# Reading an antibody interface with a HicA toxin

One arginine stood out on the target, projecting from a helix into a cluster of acidic side chains from the antibody. That target was a HicA family toxin from a type II toxin-antitoxin system of an Acidimicrobiaceae bacterium, and the binder was an antibody Fv.

The target sequence: MVRPVSEFPALKANKVLRMLHRIGYRSVRQSGSHVRLEAEGRKPIVFSTHAGQEVPPRHLRDMLVEKAGLSDQEIDALL

The starting binder: VH: QVQLQESGAEVMKPGASVKISCKATGYTFTKSYMEWMKQRPGGGLEYIGEILPAIGRTYYNEKFKGKATFTADTSSNTAYMQLSSLTSEDSAVYYCARDYDDDQYWGQGTTLTVSS VL: DIELTQSPATLSVTPGDSVSLSCRASQSILYVLHWYQQKSHEPPRLLIKYANELESGIPSRFSGSGSGTDFTLSINSVETEDFGMYFCGQIFQPDITFGGGTKLEIK

Folding the sequences together gives this model.
């Protein structure tokens, strides 16, 4: 089942960082506030971790579905 | 309100195993991570790892792989940590802590003493 | 692993003094650092999230600053209830690590 963007929340960047750690990502490089994360078997993710910044729903969907390759069940467990 | 009640103090011999429990009330047990920490005499804190009870997903700090094993019983809202092949280096206070978004709540701690 | 070095190891002060506690990371952790307080015979409690966000219920005399590798916890006008251990911890990487702690004690 393909989840539409409207089913994803906006989340604080720090919460997203913690979420990505919990599915196997590690921060491997940073440039300013931008962090590149990598996980075995998943596509790399780059995003900004400014204090107070939110990750918009479209970007969150891209990260979890397109980059991380999570199933709907896995996304439900995380959200 | 959130409450985490850990099992009582243990005195164990080297080579044994011990299972520490952490009973949770006041929140949805299956949807929050349960973290485990170690504090040695002298105050040093170490992160052991965590479990997500809903799906049994675990993460272990590399230093504790083979030493610690996490399980969760969703019918009793209780998380467990088993420590194997105990040595004197395992003597410490062990905390469970619920990690939720904006809040972290710690149990009271379980003191483990490993002595000959 | 990211090492966190806290200094000083012990800080002896009189109530009413203002103090600063240092935490230095071995590599940049951006703003992703927490401060914890631990009083005798109690579990740690969270004071400051993400370098400078005061946890609910924590007195305003506590504040945090810094980013990258250098972080500071400040206490304005120390009160007798503030004596105890203070730890920094980073959650920038999944292998969470803590500093060795600073003991705040009465002079």
């Amino acid at each position: 089942m393909v989840r539409p963007v409207s089913e994803f929340p906006a989340l604080k960047a720090n919460k997203v960082l913690r979420m990505l750690h919990r599915i196997g990502y590690r921060s491997v490089r940073q440039s300013g506030s931008h962090v590149r994360l990598e996980a075995e078997g998943r596509k790399p993710i780059v995003f900004s971790t400014h204090a107070g910044q939110e990750v918009p729903p479209r970007h969150l969907r891209d990260m979890l579905v397109e980059k991380a390759g999570l199933s709907d069940q896995e996304i439900d467990a995380l959200l | 309100q959130v409450q985490l009640q850990e099992s009582g103090a243990e005195v164990m011999k080297p080579g044994a195993s011990v299972k520490i429990s952490c009973k949770a009330t006041g929140y949805t047990f299956t949807k929050s991570y349960m973290e485990w920490m170690k504090q040695r005499p002298g105050g040093g804190l170490e992160y052991i790892g965590e479990i997500l009870p809903a799906i049994g997903r675990t993460y272990y700090n590399e230093k504790f792989k083979g030493k610690a094993t996490f399980t969760a019983d969703t019918s009793s809202n209780t998380a467990y940590m088993q420590l194997s092949s105990l040595t004197s280096e395992d003597s410490a206070v062990y905390y469970c802590a619920r990690d939720y978004d904006d809040d972290q709540y710690w149990g009271q701690g379980t003191t483990l003493t490993v002595s000959s | 692993d990211i090492e966190l070095t806290q200094s000083p190891a012990t800080l002896s002060v009189t109530p009413g003094d203002s103090v600063s506690l240092s935490c230095r990371a071995s590599q940049s952790i951006l703003y992703v650092l927490h401060w914890y307080q631990q009083k005798s015979h109690e579990p740690p409690r969270l004071l400051i999230k993400y370098a400078n966000e005061l946890e609910s219920g924590i007195p305003s005399r506590f504040s945090g600053s810094g980013s990258g590798t250098d972080f500071t916890l400040s206490i304005n006008s120390v009160e007798t209830e503030d004596f105890g251990m203070y730890f920094c911890g980073q959650i920038f990487q999944p292998d969470i690590t803590f500093g060795g702690g600073t003991k705040l004690e009465i002079k």

Every structure here was computed, and every effect on binding was judged from a model's assessment of the interface rather than measured.

H: and L: mark the binder's heavy and light chains, each numbered sequentially, while target residues, like our arginine, Arg22, have no prefix. Each mutant was made from the best design so far, the parent sequence.

## L:Leu30→Tyr

We begin in CDR-L1, where L:Leu30 rested against Gln30. L:Leu30→Tyr versus the parent sequence: weaker predicted binding. The tyrosine reached Gln30, Gly32, Ser33 and Thr49 and hydrogen-bonded to the backbone of Gly32 and His34. Those added contacts did not explain the loss, though the ring may have been awkward to accommodate. Leucine stayed.

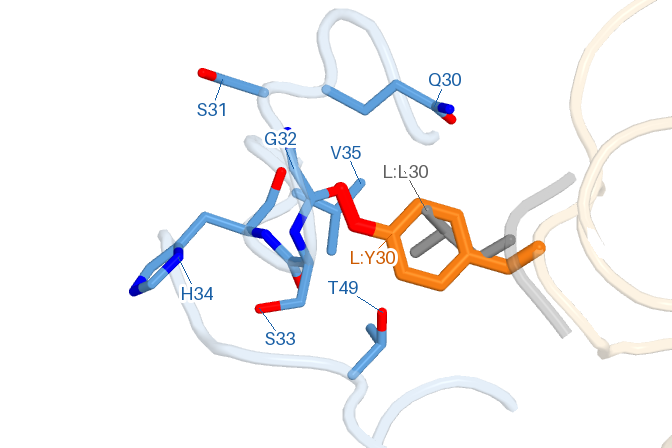
L:Leu30→Tyr near Gln30, Gly32, Ser33 and Thr49, with the old side chain gray, the new one orange and target residues blue. Each close-up shows one of several predicted models, with close polar atoms joined by dashes; the description keeps to bonds found in a majority of the models.

## H:Tyr33→Asp

In CDR-H1, H:Tyr33 lay against Arg22. Put simply, H:Tyr33→Asp was predicted to make this binder stick far less tightly. The mutant could not be placed reliably and was dropped. An acid beside an arginine sounds attractive, but the ring probably supplied packing that another carboxylate could not.

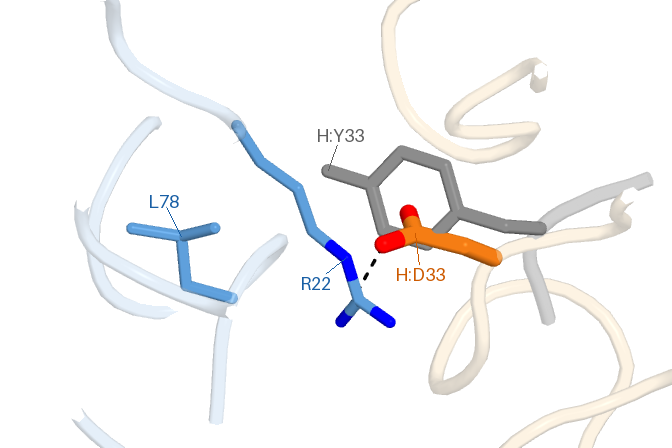
H:Tyr33→Asp, with Arg22 and Leu78.

## H:Glu50→Asp and H:Asp99→Trp

H:Glu50 in CDR-H2 formed salt bridges with Arg18 and Arg22, and H:Asp99 in CDR-H3 also paired with Arg22. What happened to predicted binding with H:Glu50→Asp and H:Asp99→Trp was that it fell sharply.

The shorter H:Asp50 held Arg22 but lost Arg18. H:Trp99 leaned on Arg18, giving up the salt bridge to Arg22, and L:Gln93 let go of Ser27. Poorer charge pairing was a likely cause, though neither substitution could be blamed alone. Both were discarded.

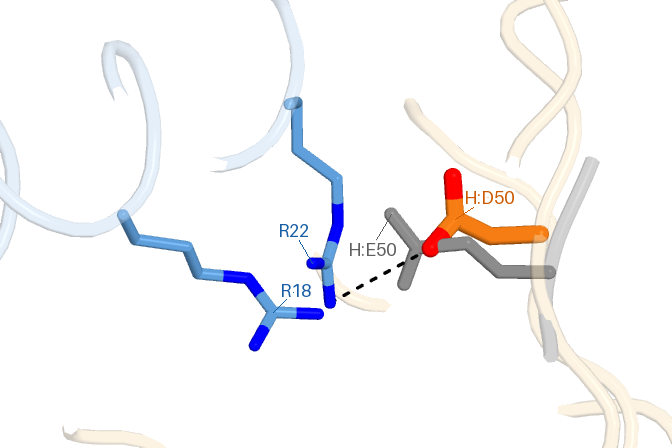
H:Glu50→Asp, with Arg18 and Arg22.

## H:Tyr100→His and L:Val32→Gln

H:Tyr100 in CDR-H3 had no consistent target contact, while L:Val32 in CDR-L1 touched Leu17. H:Tyr100→His with L:Val32→Gln versus the parent sequence: stronger, by prediction.

The glutamine kept the Leu17 contact and hydrogen-bonded to Asn14, while the histidine found no steady partner. Elsewhere, H:Ile55 met Glu74, and the L:Phe92 backbone bonded to Ser27. Pairing amide with amide plausibly helped, but the substitutions were never separated. Both were carried forward.

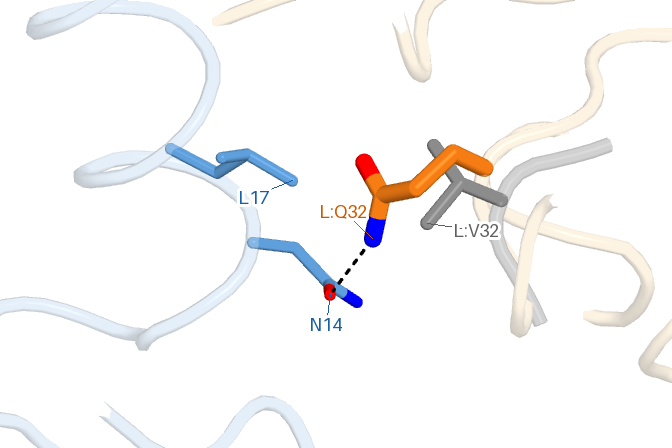
L:Val32→Gln, with Asn14 and Leu17.

## H:Tyr33→Arg and L:Gln93→Lys

H:Tyr33 still lay on Arg22, and L:Gln93 in CDR-L3 touched Ser27 and hydrogen-bonded to its backbone. Put simply, H:Tyr33→Arg with L:Gln93→Lys made the modelled binder hold on much less tightly.

No dependable arrangement emerged, and neither was kept. Added positive charge may have been repelled by this arginine-rich surface. Losing the ring would also fit the earlier aspartate result, although the lysine's share remained unknown.

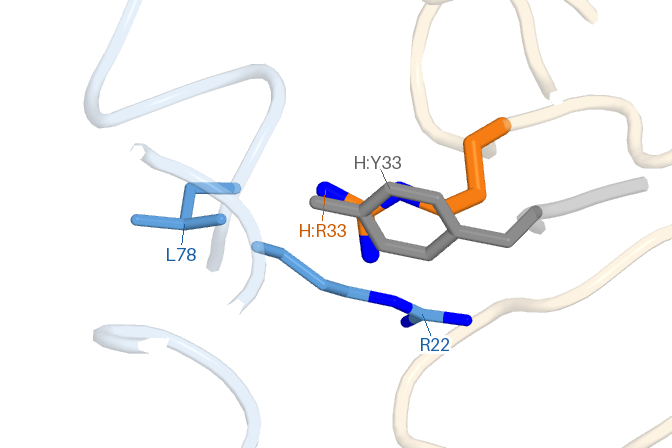
H:Tyr33→Arg, with Arg22 and Leu78.

## H:Tyr59→Ala and H:Asp101→Phe

H:Tyr59 in CDR-H2 had begun with a hydrogen bond to Arg26, and H:Asp101 in CDR-H3 formed a salt bridge with Lys15. With H:Tyr59→Ala and H:Asp101→Phe, predicted binding stayed about where it was.

The alanine made no lasting contact. The phenylalanine packed against Lys15 and Met19, bonding to Lys15 through its own backbone, while contacts elsewhere with Glu74, Ile23 and Val35 disappeared. Gains and losses may have cancelled, and the parent sequence stood.

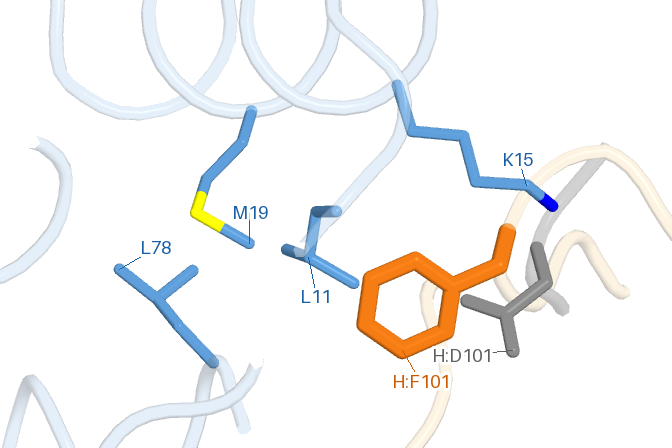
H:Asp101→Phe, with Leu11, Lys15, Met19 and Leu78.

## L:Phe92→Leu

In CDR-L3, L:Phe92 sat against Ser27 and Val35, its backbone hydrogen-bonded to His21 and Ser27. L:Phe92→Leu versus the parent sequence: far weaker in the prediction.

Leucine retained only the packing on Ser27, and H:Ile55 and L:Gln93 lost their packing on Ala77 and Ser27, respectively. In this parent sequence, the ring apparently helped seat the loop against the target's strands. Phenylalanine stayed.

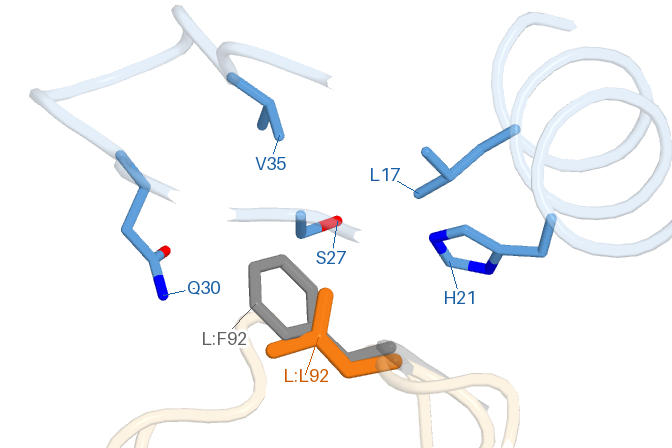
L:Phe92→Leu, with His21, Ser27 and Val35.

## H:Ser32→Gly

H:Ser32 in CDR-H1 had no regular partner on the target. Put simply, H:Ser32→Gly was predicted to make the binder stick more tightly.

The glycine formed a backbone-to-backbone hydrogen bond with Ala77. Nearby, H:Lys31 met Asp76, H:Leu52 met Leu78, and the H:Ala54 backbone bonded to Gln73. In exchange, H:Glu50 lost its Arg18 bridge and its packing on Arg22, and H:Ile55 left Ala77. Being small and flexible, glycine probably let the loop approach the target's C-terminal helix. This mutant became the parent sequence.

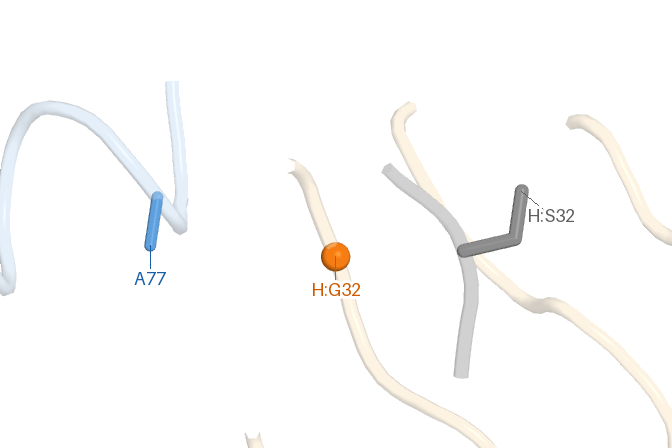
H:Ser32→Gly, with Ala77.

## L:Leu30→Ile

By now L:Leu30 was resting on Thr49. What happened to computed binding with L:Leu30→Ile was that it stayed put. Isoleucine touched both Gln30 and Thr49, but was not adopted. This spot seemed to accept a similarly sized aliphatic group more readily than tyrosine.

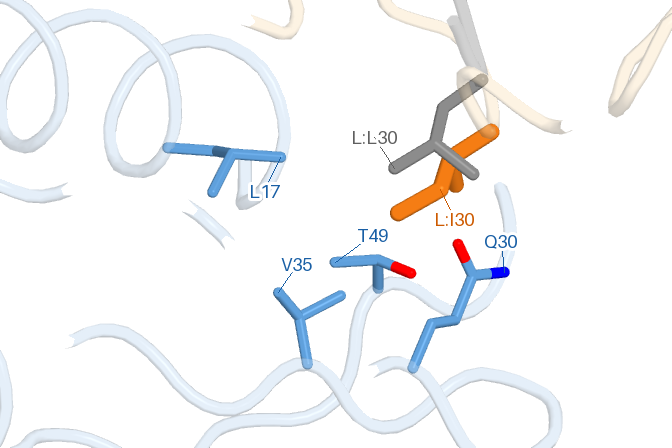
L:Leu30→Ile, with Leu17, Gln30, Val35 and Thr49.

## H:Glu50→Met

H:Glu50 still had its salt bridge to Arg22. H:Glu50→Met versus the parent sequence: weaker modelled binding.

Methionine lay against Arg22 but could not balance its charge. New hydrogen bonds appeared from H:Arg57 and L:Ser28, while heavy-chain packing on Asp76, Ala77 and Leu78 was partly lost. The charge likely mattered more than filling the space, and glutamate remained.

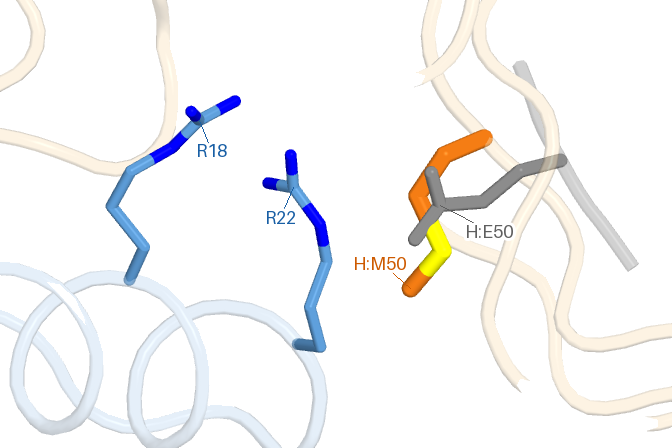
H:Glu50→Met, with Arg18 and Arg22.

## L:Phe92→Leu, revisited

With H:Gly32 in place, L:Phe92 touched His21 and Ser27, and its backbone bonded to His21. Put simply, L:Phe92→Leu now left the binder predicted to stick about as before.

Leucine preserved the packing and hydrogen bond at His21, though it was not adopted. Why so different from last time? The ring was no longer on Val35, so there may have been less to lose. A substitution's cost can depend on the sequence around it.

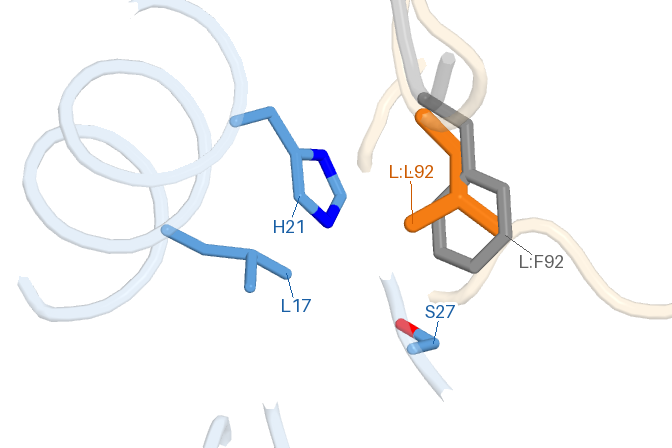
L:Phe92→Leu, with Leu17, His21 and Ser27.

## H:Asp102→Gly

In CDR-H3, H:Asp102 leaned against Lys15. With H:Asp102→Gly, expected binding held roughly level. Glycine only grazed the lysine, suggesting that this contact contributed little, perhaps because H:Asp101 supplied the charge partner. Aspartate was retained.

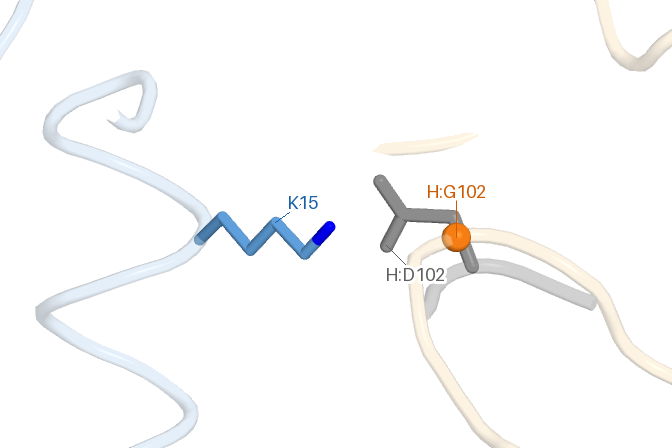
H:Asp102→Gly, with Lys15.

## H:Lys31→Arg

H:Lys31 in CDR-H1 lay along Asp76 and Ala77, hydrogen-bonding to the Asp76 backbone. H:Lys31→Arg versus the parent sequence: about equivalent, as computed. Arginine bonded to the Leu79 backbone instead, probably an even trade between long, flexible donors. Lysine stayed.

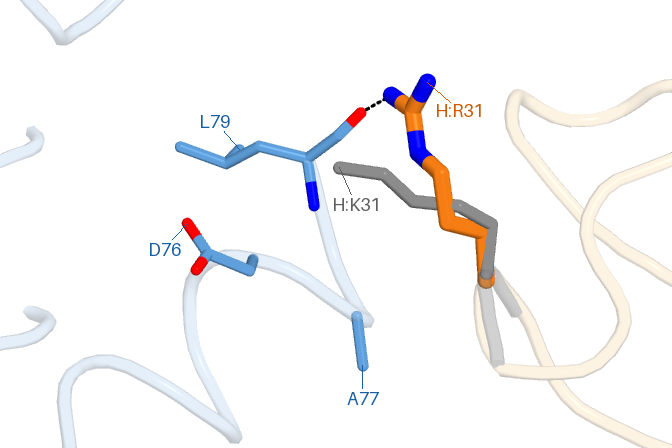
H:Lys31→Arg, with Asp76, Ala77 and Leu79.

## L:Ile96→Arg

L:Ile96 in CDR-L3 scarcely reached Arg18. Put simply, L:Ile96→Arg left the predicted grip much the same. The new arginine brought its positive charge close to Arg18, and the contacts did not explain why that was tolerated. It was not carried forward.

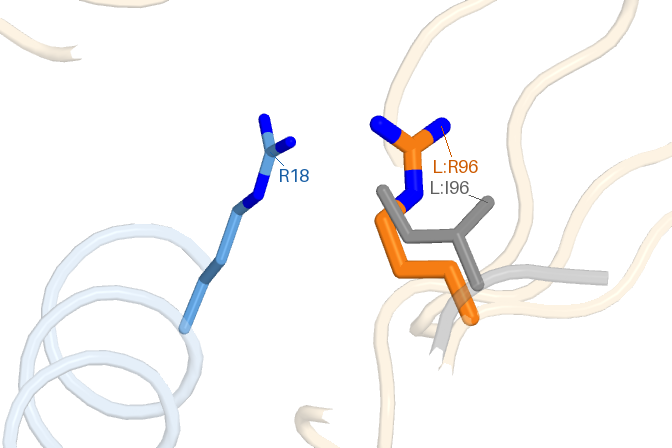
L:Ile96→Arg, with Arg18.

## L:Pro94→Gln

In the same loop, L:Pro94 just brushed His21 and Arg26. What happened to predicted binding with L:Pro94→Gln was that it went up.

Glutamine hydrogen-bonded to the Arg22 backbone. The backbones of L:Ile91 and L:Gln93 gained bonds to Arg18, the latter also to His21. Lost were the H:Glu35 bridge to Arg18 and hydrogen bonds from L:Gln32 to Asn14 and from L:Phe92 to His21. Replacing rigid proline probably let the loop settle differently while adding a donor. The substitution was kept.

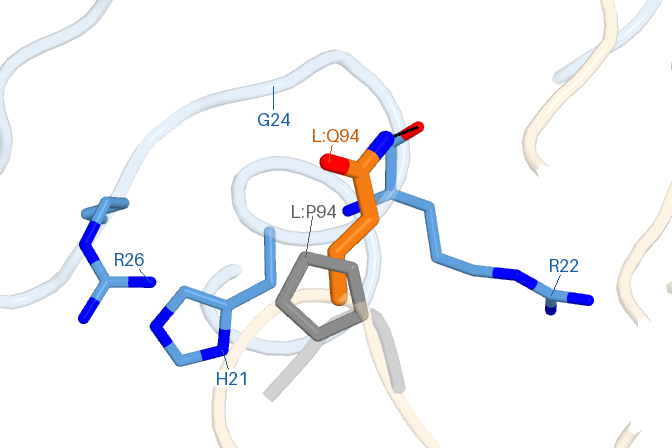
L:Pro94→Gln, with His21, Arg22, Gly24 and Arg26.

## L:Ile91→Val

L:Ile91, also in CDR-L3, touched Arg18 and bonded to it through its own backbone. L:Ile91→Val versus the parent sequence: about equal in predicted binding.

Valine kept the packing without that bond. Hydrogen bonds returned at L:Gln32 and L:Phe92, while L:Gln93 lost its bonds to His21. The exchanges apparently balanced, and isoleucine stayed.

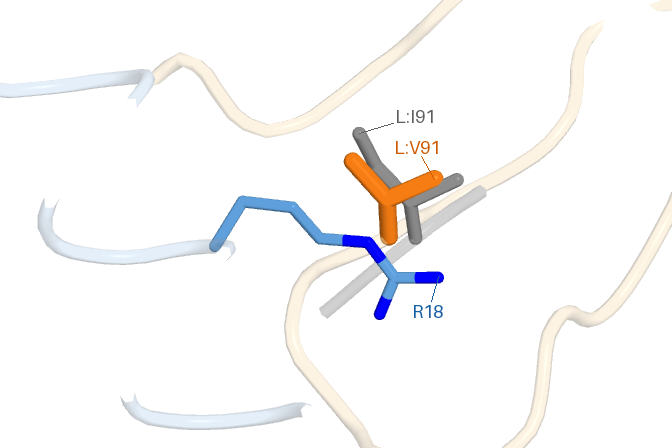
L:Ile91→Val, with Arg18.

## The resulting design

The best design overall carried H:Ser32→Gly, H:Tyr100→His, L:Val32→Gln and L:Pro94→Gln. It was predicted to bind far better than the start, with a confidently modelled interface.

Its sequence: VH: QVQLQESGAEVMKPGASVKISCKATGYTFTKGYMEWMKQRPGGGLEYIGEILPAIGRTYYNEKFKGKATFTADTSSNTAYMQLSSLTSEDSAVYYCARDHDDDQYWGQGTTLTVSS VL: DIELTQSPATLSVTPGDSVSLSCRASQSILYQLHWYQQKSHEPPRLLIKYANELESGIPSRFSGSGSGTDFTLSINSVETEDFGMYFCGQIFQQDITFGGGTKLEIK

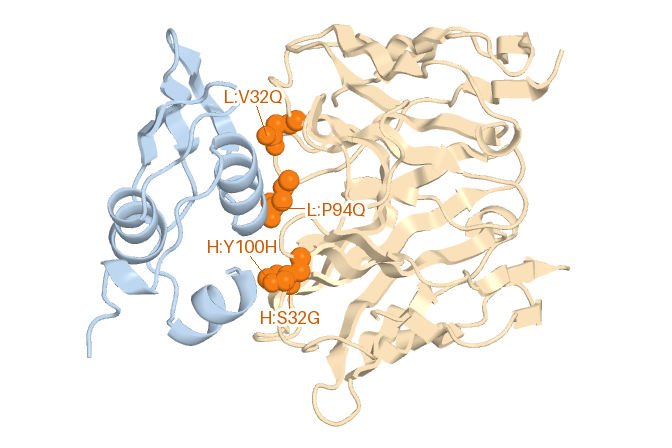
The whole final complex, with the target pale blue, the binder pale orange and side chains that differ from the start as orange spheres.

So what did this target want? Around Arg22, the predictions favored acids at H:Glu35, H:Glu50 and H:Asp99, beside the aromatic H:Tyr33. Of these, only H:Tyr33 and H:Glu50 were tested alone.

They also favored loops able to offer their backbones for hydrogen bonding, with tiny H:Gly32 against Ala77 and polar L:Gln94 in the loop facing Arg18, His21 and Arg22. L:Gln32 appeared to suit Asn14 and Leu17, although it arrived together with H:His100. An aliphatic side chain served at L:Leu30, and L:Phe92 was safer than leucine, which was tolerated in only one setting. The positions facing Lys15 seemed more forgiving.

The predictions argued against a charged replacement for H:Tyr33, against removing acids around Arg22, and against tyrosine in place of L:Leu30, where touching more of the target still meant weaker computed binding.